# Mutating a minibinder against a bacterial glutaredoxin

Target, a bacterial glutaredoxin: MSGITIYTKKHCSYCVQAKVLLQSKEYLFHEISLEAHPELLLEVMERSGQRTVPQIFVGNQSVGGFTELFQKISNGEFDALIQPST

Starting minibinder, 92 residues: SREERRRAARDAERESIHLLGLPPGEARRKINLVRRIARRVVRRGGGLSSRRLVRRGMARLRRRVRLSRPAEILLTVNMAIYVQVEKEELAD

The site was mostly helical. Binder helix 1 ran along target His11, Ser13, Tyr14, Val16 and Gln17 and reached Phe70. Binder helix 4 covered a largely nonpolar surface formed by target Val20, Leu21, Phe70, Ile73 and Ser74, while arginines on binder helix 3 paired with target Glu26. All structures, and the direction of every change in binding, came from computation and were not checked by experiment.

## Helices 1 and 4 along the target face

The first variant was D11K+I81W. Binder Asp11 had hydrogen-bonded to target Ser13, and binder Ile81 had rested on target Val20. Computed binding went down sharply, and the starting design remained the running best. The variant could not be placed reliably on the target. A lost hydrogen bond or an oversized indole ring could have been responsible, but the two were not separated.

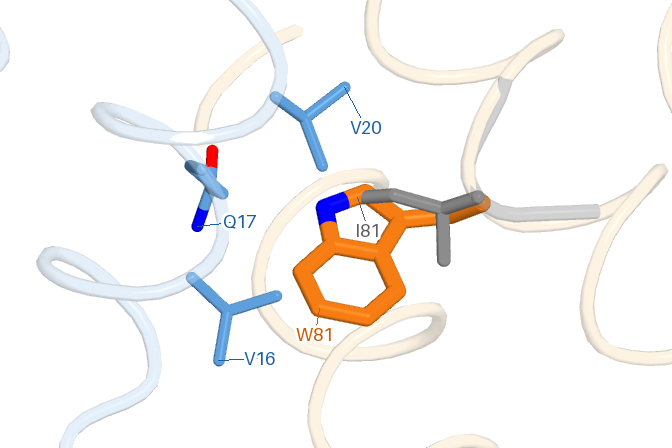
I81W laid onto the earlier design's pose, with the old side chain gray, the new one orange, and target Val16, Gln17 and Val20 blue. Here and below, any dashes link polar atoms that lie close in one sampled model; the description keeps to bonds found in a majority of the models.

R7Q+R52E changed binder Arg7, which only grazed target Ser13, and binder Arg52, which had no lasting target contact. The pair was predicted to be neutral and was not kept. Gln7 still grazed Ser13 and Glu52 found no partner, suggesting that neither positive charge mattered much.

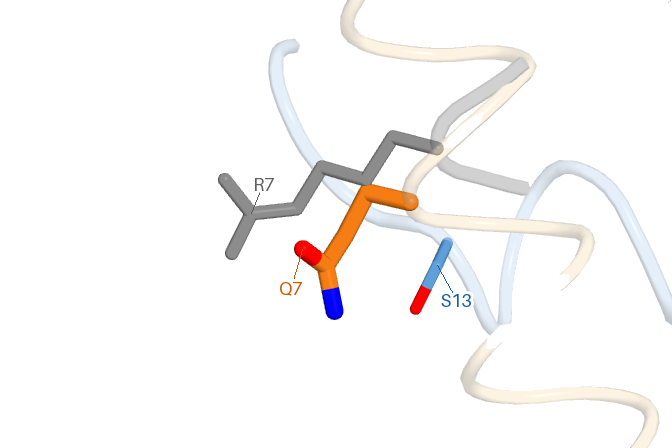
R7Q beside target Ser13.

P70V replaced a proline early in binder helix 4 that lay against target Phe70 and Ser74. This variant was predicted to bind far more weakly. Val70 kept the Phe70 contact but lost Ser74, and binder Arg69 lost its hydrogen bond to the backbone of target Ile73. A side chain branched so close to the backbone may have changed how this end of the helix was seated.

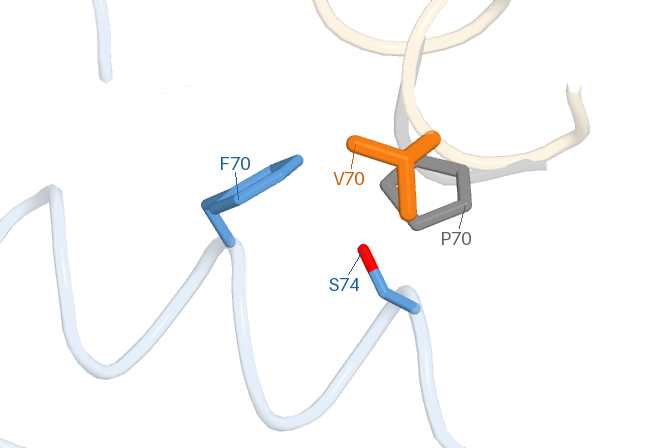
P70V with target Phe70 and Ser74.

In E15N+I81F, the binder gave up Glu15, which touched and hydrogen-bonded to target Tyr14, and Ile81, which touched target Val20. Computed binding stayed about level, so neither mutation was adopted here. Asn15 remained against Tyr14 but hydrogen-bonded to target Gln17, while Phe81 spread over target Val16, Gln17 and Val20. Both changes may have been minor, or they may have offset each other.

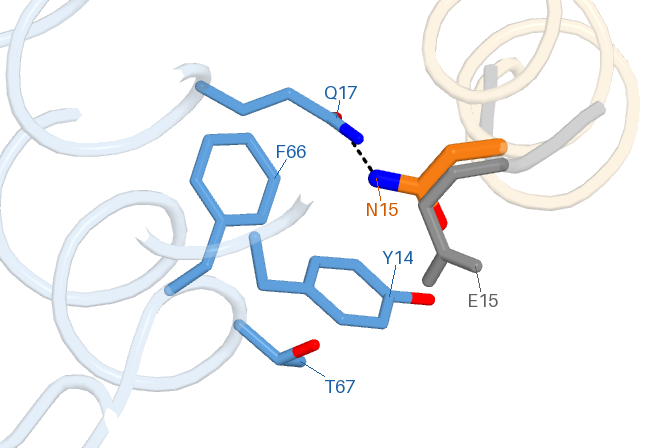
E15N among target Tyr14, Gln17, Phe66 and Thr67.

I73Y+V77Y altered the middle of helix 4. Binder Ile73 had contacted target Phe70, Ile73 and Ser74, and binder Val77 had sat among target Gln17, Val20 and Leu21. The combination was predicted to be strongly deleterious. No dependable binding arrangement emerged, possibly because a surface fitted by compact aliphatic side chains had no room for one or both rings.

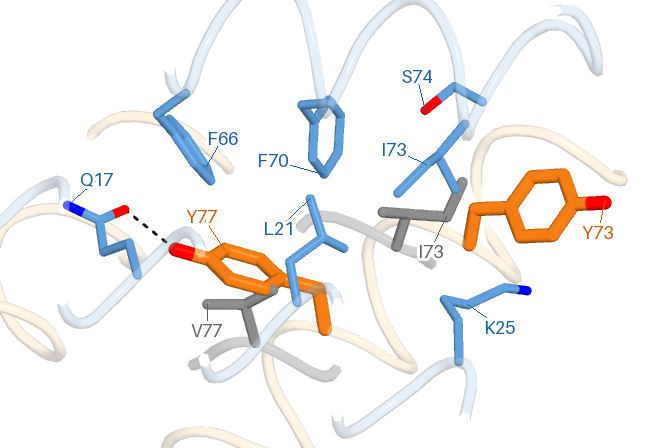
I73Y+V77Y with target Gln17, Leu21, Lys25, Phe66, Phe70, Ile73 and Ser74.

R51K+L74E exchanged binder Arg51, salt-bridged to target Glu26, and binder Leu74, which leaned on target Phe70. Computed binding fell steeply, and the position of the binder became uncertain. Lysine preserved the positive charge, so the likelier cause was a carboxylate placed against an aromatic surface, where shedding water is costly, although neither mutation was tested alone.

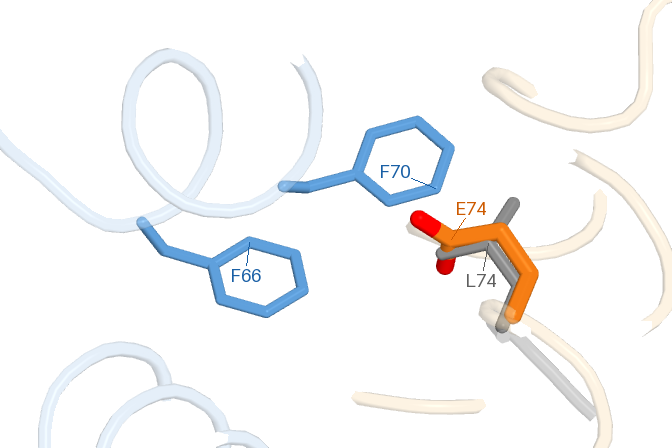
L74E laid onto the earlier design's pose, near target Phe66 and Phe70.

## The rim of the interface

Q84L changed a binder helix 4 glutamine with no persistent target contact. The variant was predicted to bind more weakly and was dropped. Leu84 did not engage the target either, so the contacts left this result unexplained.

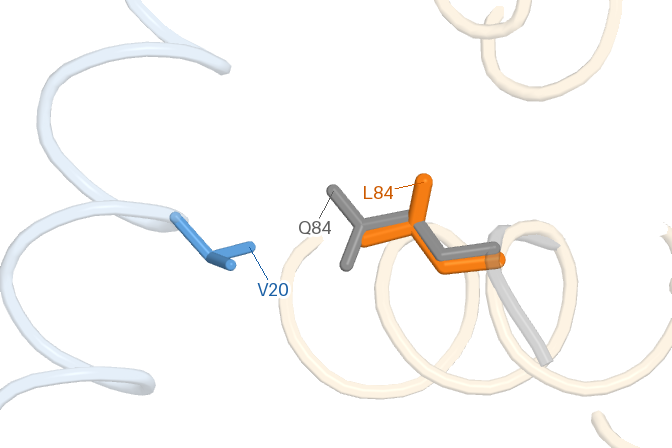
Q84L shown with target Val20.

E4L+E15K removed binder glutamates that touched and hydrogen-bonded to target His11 and Tyr14, respectively. Computed binding hardly moved. Leu4 lay across target His11, Ser13 and Val16, while Lys15 touched target Tyr14 and Phe66 and hydrogen-bonded to Thr67. Binder Asp11 also reached target Tyr14, and binder Ile81 reached target Gln17. The new contacts may only have repaid the loss of the original hydrogen bonds.

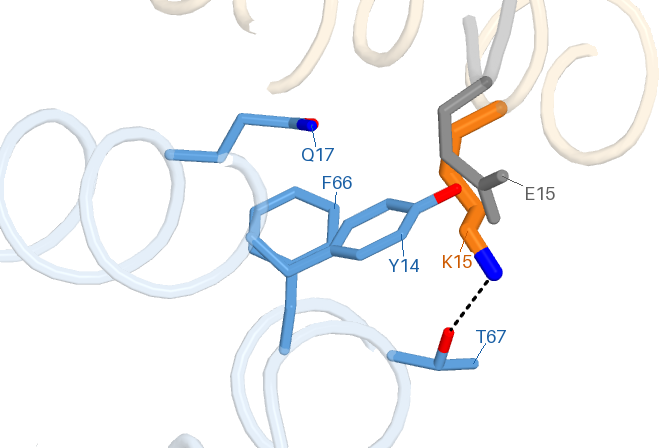
E15K among target Tyr14, Gln17, Phe66 and Thr67.

R55A truncated a binder arginine that formed a salt bridge with target Glu26. It was predicted to be neutral, leaving the starting design as the running best. Ala55 lost touch with the target, while binder Arg51 settled against Glu26. The remaining arginine was probably enough for that carboxylate.

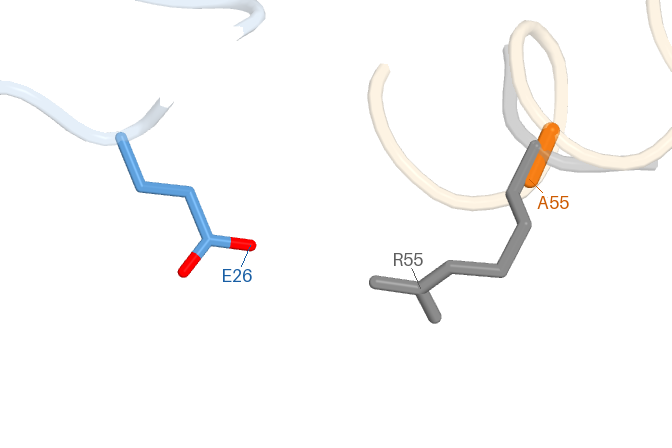
R55A with target Glu26.

## Helix 1 beside target Ser13, Tyr14 and Val16

A8L+H18K changed binder Ala8, which touched target Val16, and binder His18, which had no regular partner on the target. Computed binding went up, and the variant became the running best. Leu8 reached target Ser13 as well as Val16, whereas Lys18 made no stable contact. Fuller packing by leucine, which also favors helices, was the more plausible source, though the pairing left the credit uncertain.

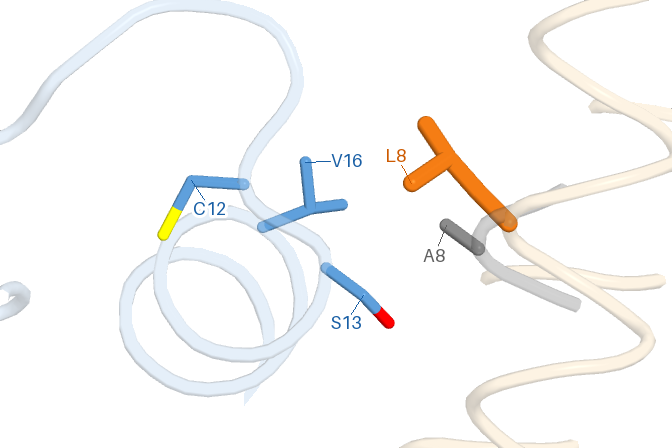
A8L beside target Cys12, Ser13 and Val16.

E15N was then made alone on this background, replacing the binder glutamate that touched and hydrogen-bonded to target Tyr14. The variant was predicted to bind more tightly and was carried forward. Asn15 lay against target Tyr14 and Phe66 and hydrogen-bonded to Gln17. A short, neutral amide probably suited these aromatic surroundings better than a carboxylate. In the earlier pairing, I81F or the different background may have masked the benefit.

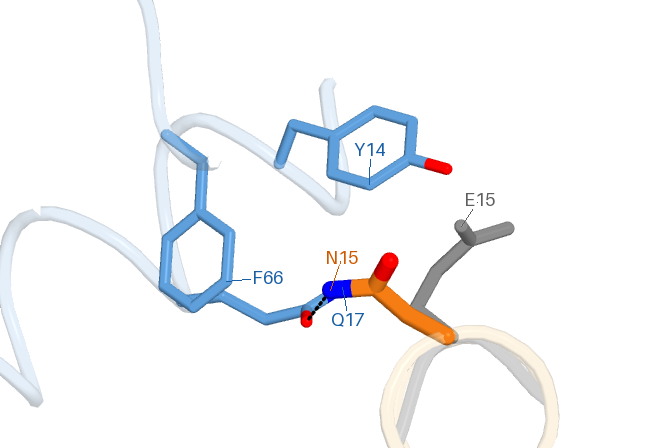
E15N with target Tyr14, Gln17 and Phe66.

## Contacts around target Phe70 and Gln17

P70A returned to the binder proline lying against target Phe70 and Ser74. Computed binding was essentially unchanged, and the running best stood. Ala70 touched only Phe70, as valine had, so losing Ser74 was unlikely to explain the predicted penalty of P70V. The bulk or branching of valine seemed more likely, although the backgrounds differed.

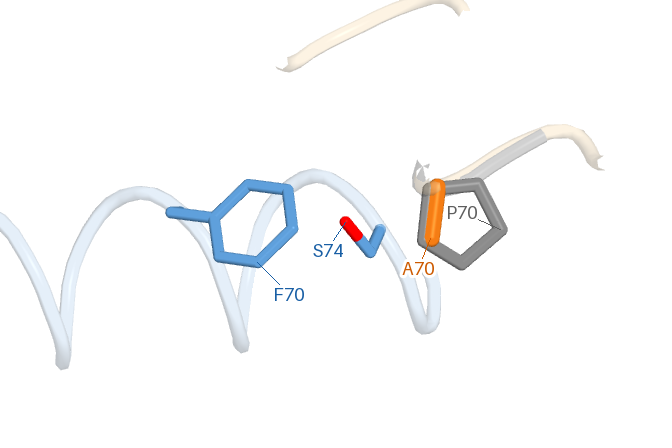
P70A beside target Phe70 and Ser74.

P70A+V85H combined the same proline replacement with a change at binder Val85, which lacked any consistent target contact. This too was predicted to be neutral and was not retained. Ala70 again touched target Phe70, and His85 stayed off the interface, where its chemistry apparently mattered little.

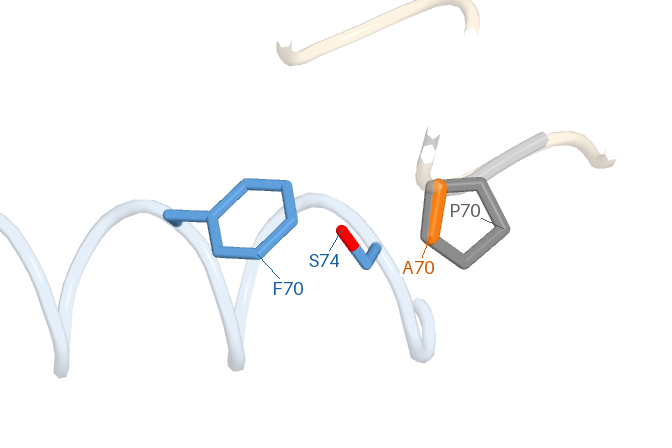
P70A from the P70A+V85H variant, with target Phe70 and Ser74.

A12V+P70A paired the proline replacement with enlargement of binder Ala12, which sat against target Gln17. The pair was predicted to be beneficial, and both mutations entered the running best. Val12 stayed on Gln17, while Ala70 only brushed target Phe70 and Ser74. New hydrogen bonds joined binder Asn15 to target Ser13 and binder Ser16 to target Gln17, and binder Ile81 reached target Val16.

In exchange, binder Asp11 and Arg69 lost their hydrogen bonds to target Ser13 and the Ile73 backbone, respectively, and binder Asn15 left target Phe66. Since P70A alone had been neutral, Val12 probably drove the gain by reseating helix 1, though it may have needed Ala70 to do so.

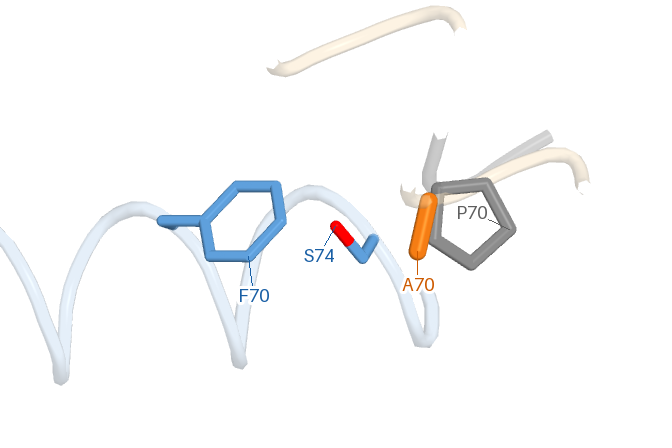
P70A from the A12V+P70A variant, with target Phe70 and Ser74.

V77A shortened the binder valine nestled among target Gln17, Val20 and Leu21. Computed binding held steady, and valine was retained. Ala77 touched only Leu21, but binder Ile73 regained contact with target Ile73. A small adjustment of the helix may have compensated for the missing methyl groups.

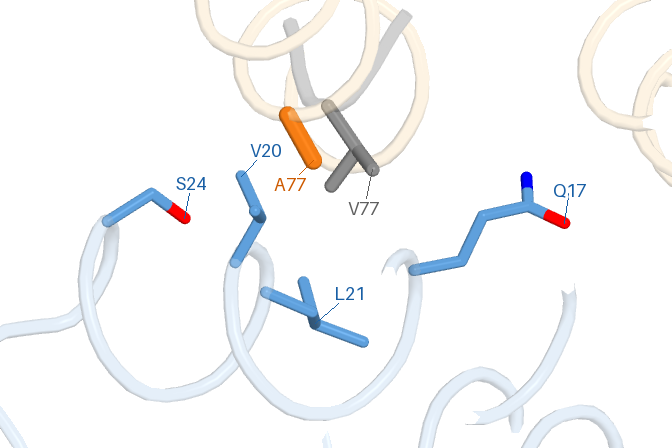
V77A with target Gln17, Val20, Leu21 and Ser24.

## Both ends of the helix 1 contact face

L8Y+N78H replaced binder Leu8, which covered target Ser13 and Val16, and binder Asn78, which skimmed target Gln17. The variant was predicted to bind much more weakly than the running best. Tyr8 kept the same partners, His78 made no lasting contact, and binder Leu19 came away from target Phe70. The larger ring might have tilted helix 1, but an effect of His78 could not be excluded.

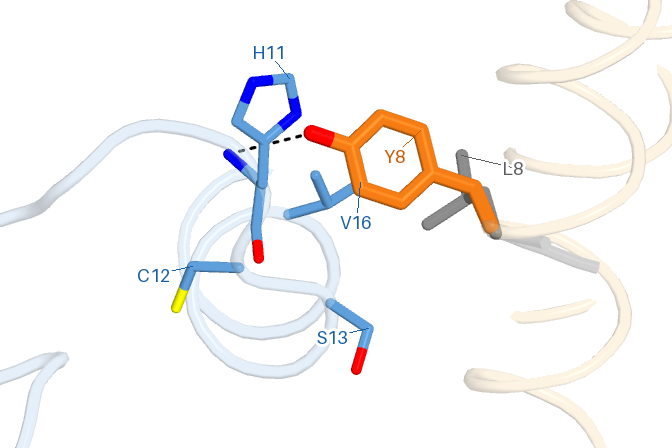
L8Y near target His11, Cys12, Ser13 and Val16.

K18G+L19F changed binder Lys18, by now in marginal contact with target Tyr14, and binder Leu19, which rested on target Phe66, Thr67 and Phe70. Computed binding showed no clear change, and the pair was set aside. Gly18 had no stable contact, and Phe19 covered the same residues as leucine. The ring seemed to add little, unless the low helix propensity of glycine hid a gain.

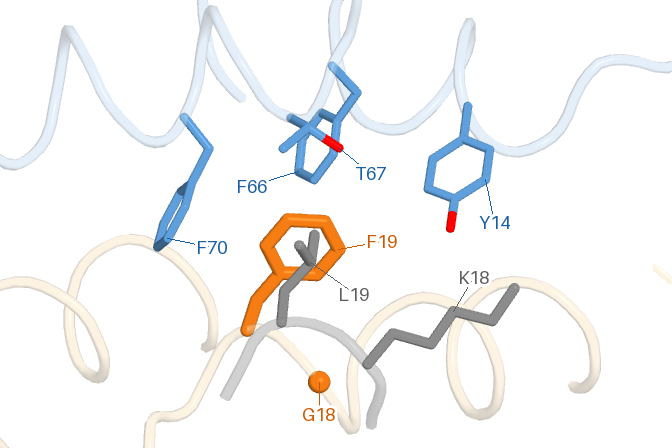
K18G+L19F with target Tyr14, Phe66, Thr67 and Phe70.

K18R swapped the binder lysine at the edge of target Tyr14 for another basic residue. It was predicted to be neutral and was not adopted. Arg18 made the same glancing contact, probably too slight for its guanidinium group to profit from the aromatic ring.

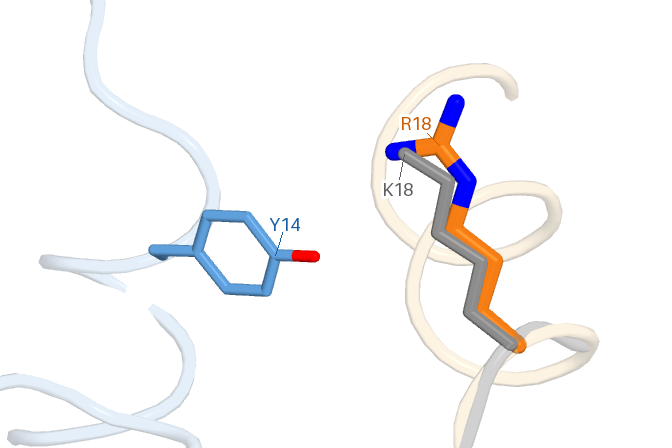
K18R beside target Tyr14.

## The whole interface

The overall best design carried A8L+A12V+E15N+H18K+P70A. It was predicted to bind far more tightly than the starting design, with a confidently modelled interface.

Final sequence: SREERRRLARDVERNSIKLLGLPPGEARRKINLVRRIARRVVRRGGGLSSRRLVRRGMARLRRRVRLSRAAEILLTVNMAIYVQVEKEELAD

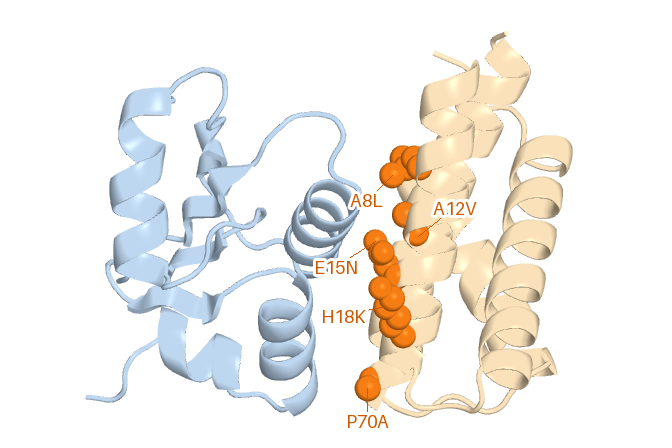
The final complex, with the target pale blue, the binder pale orange and the side chains that differ from the start as orange spheres.

On binder helix 1, the predictions favored moderately sized aliphatic residues around a neutral polar center. Leu8 covered target Ser13 and Val16, Val12 met target Gln17, and Leu19 lay on target Phe66, Thr67 and Phe70. Between them, binder Asn15 hydrogen-bonded to target Ser13, Tyr14 and Gln17, with binder Ser16 also bonding to Gln17. Of the retained mutations, only E15N was shown to raise computed binding alone.

On binder helix 4, they favored keeping the nonpolar stripe, with Ile73 and Leu74 against target Phe70 and Val77 and Ile81 around target Val20. Alanine was tolerated at binder position 77, and position 70 accepted proline or alanine. On helix 3, binder Arg51 appeared sufficient for target Glu26.

The predictions disfavored valine at binder position 70 and leucine at 84. Paired mutations also argued, less specifically, against tyrosine at 8, 73 or 77, tryptophan at 81, glutamate at 74, lysine at 11 and histidine at 78. Overall, they favored a close aliphatic fit and well-placed neutral hydrogen bonds over added aromatic bulk.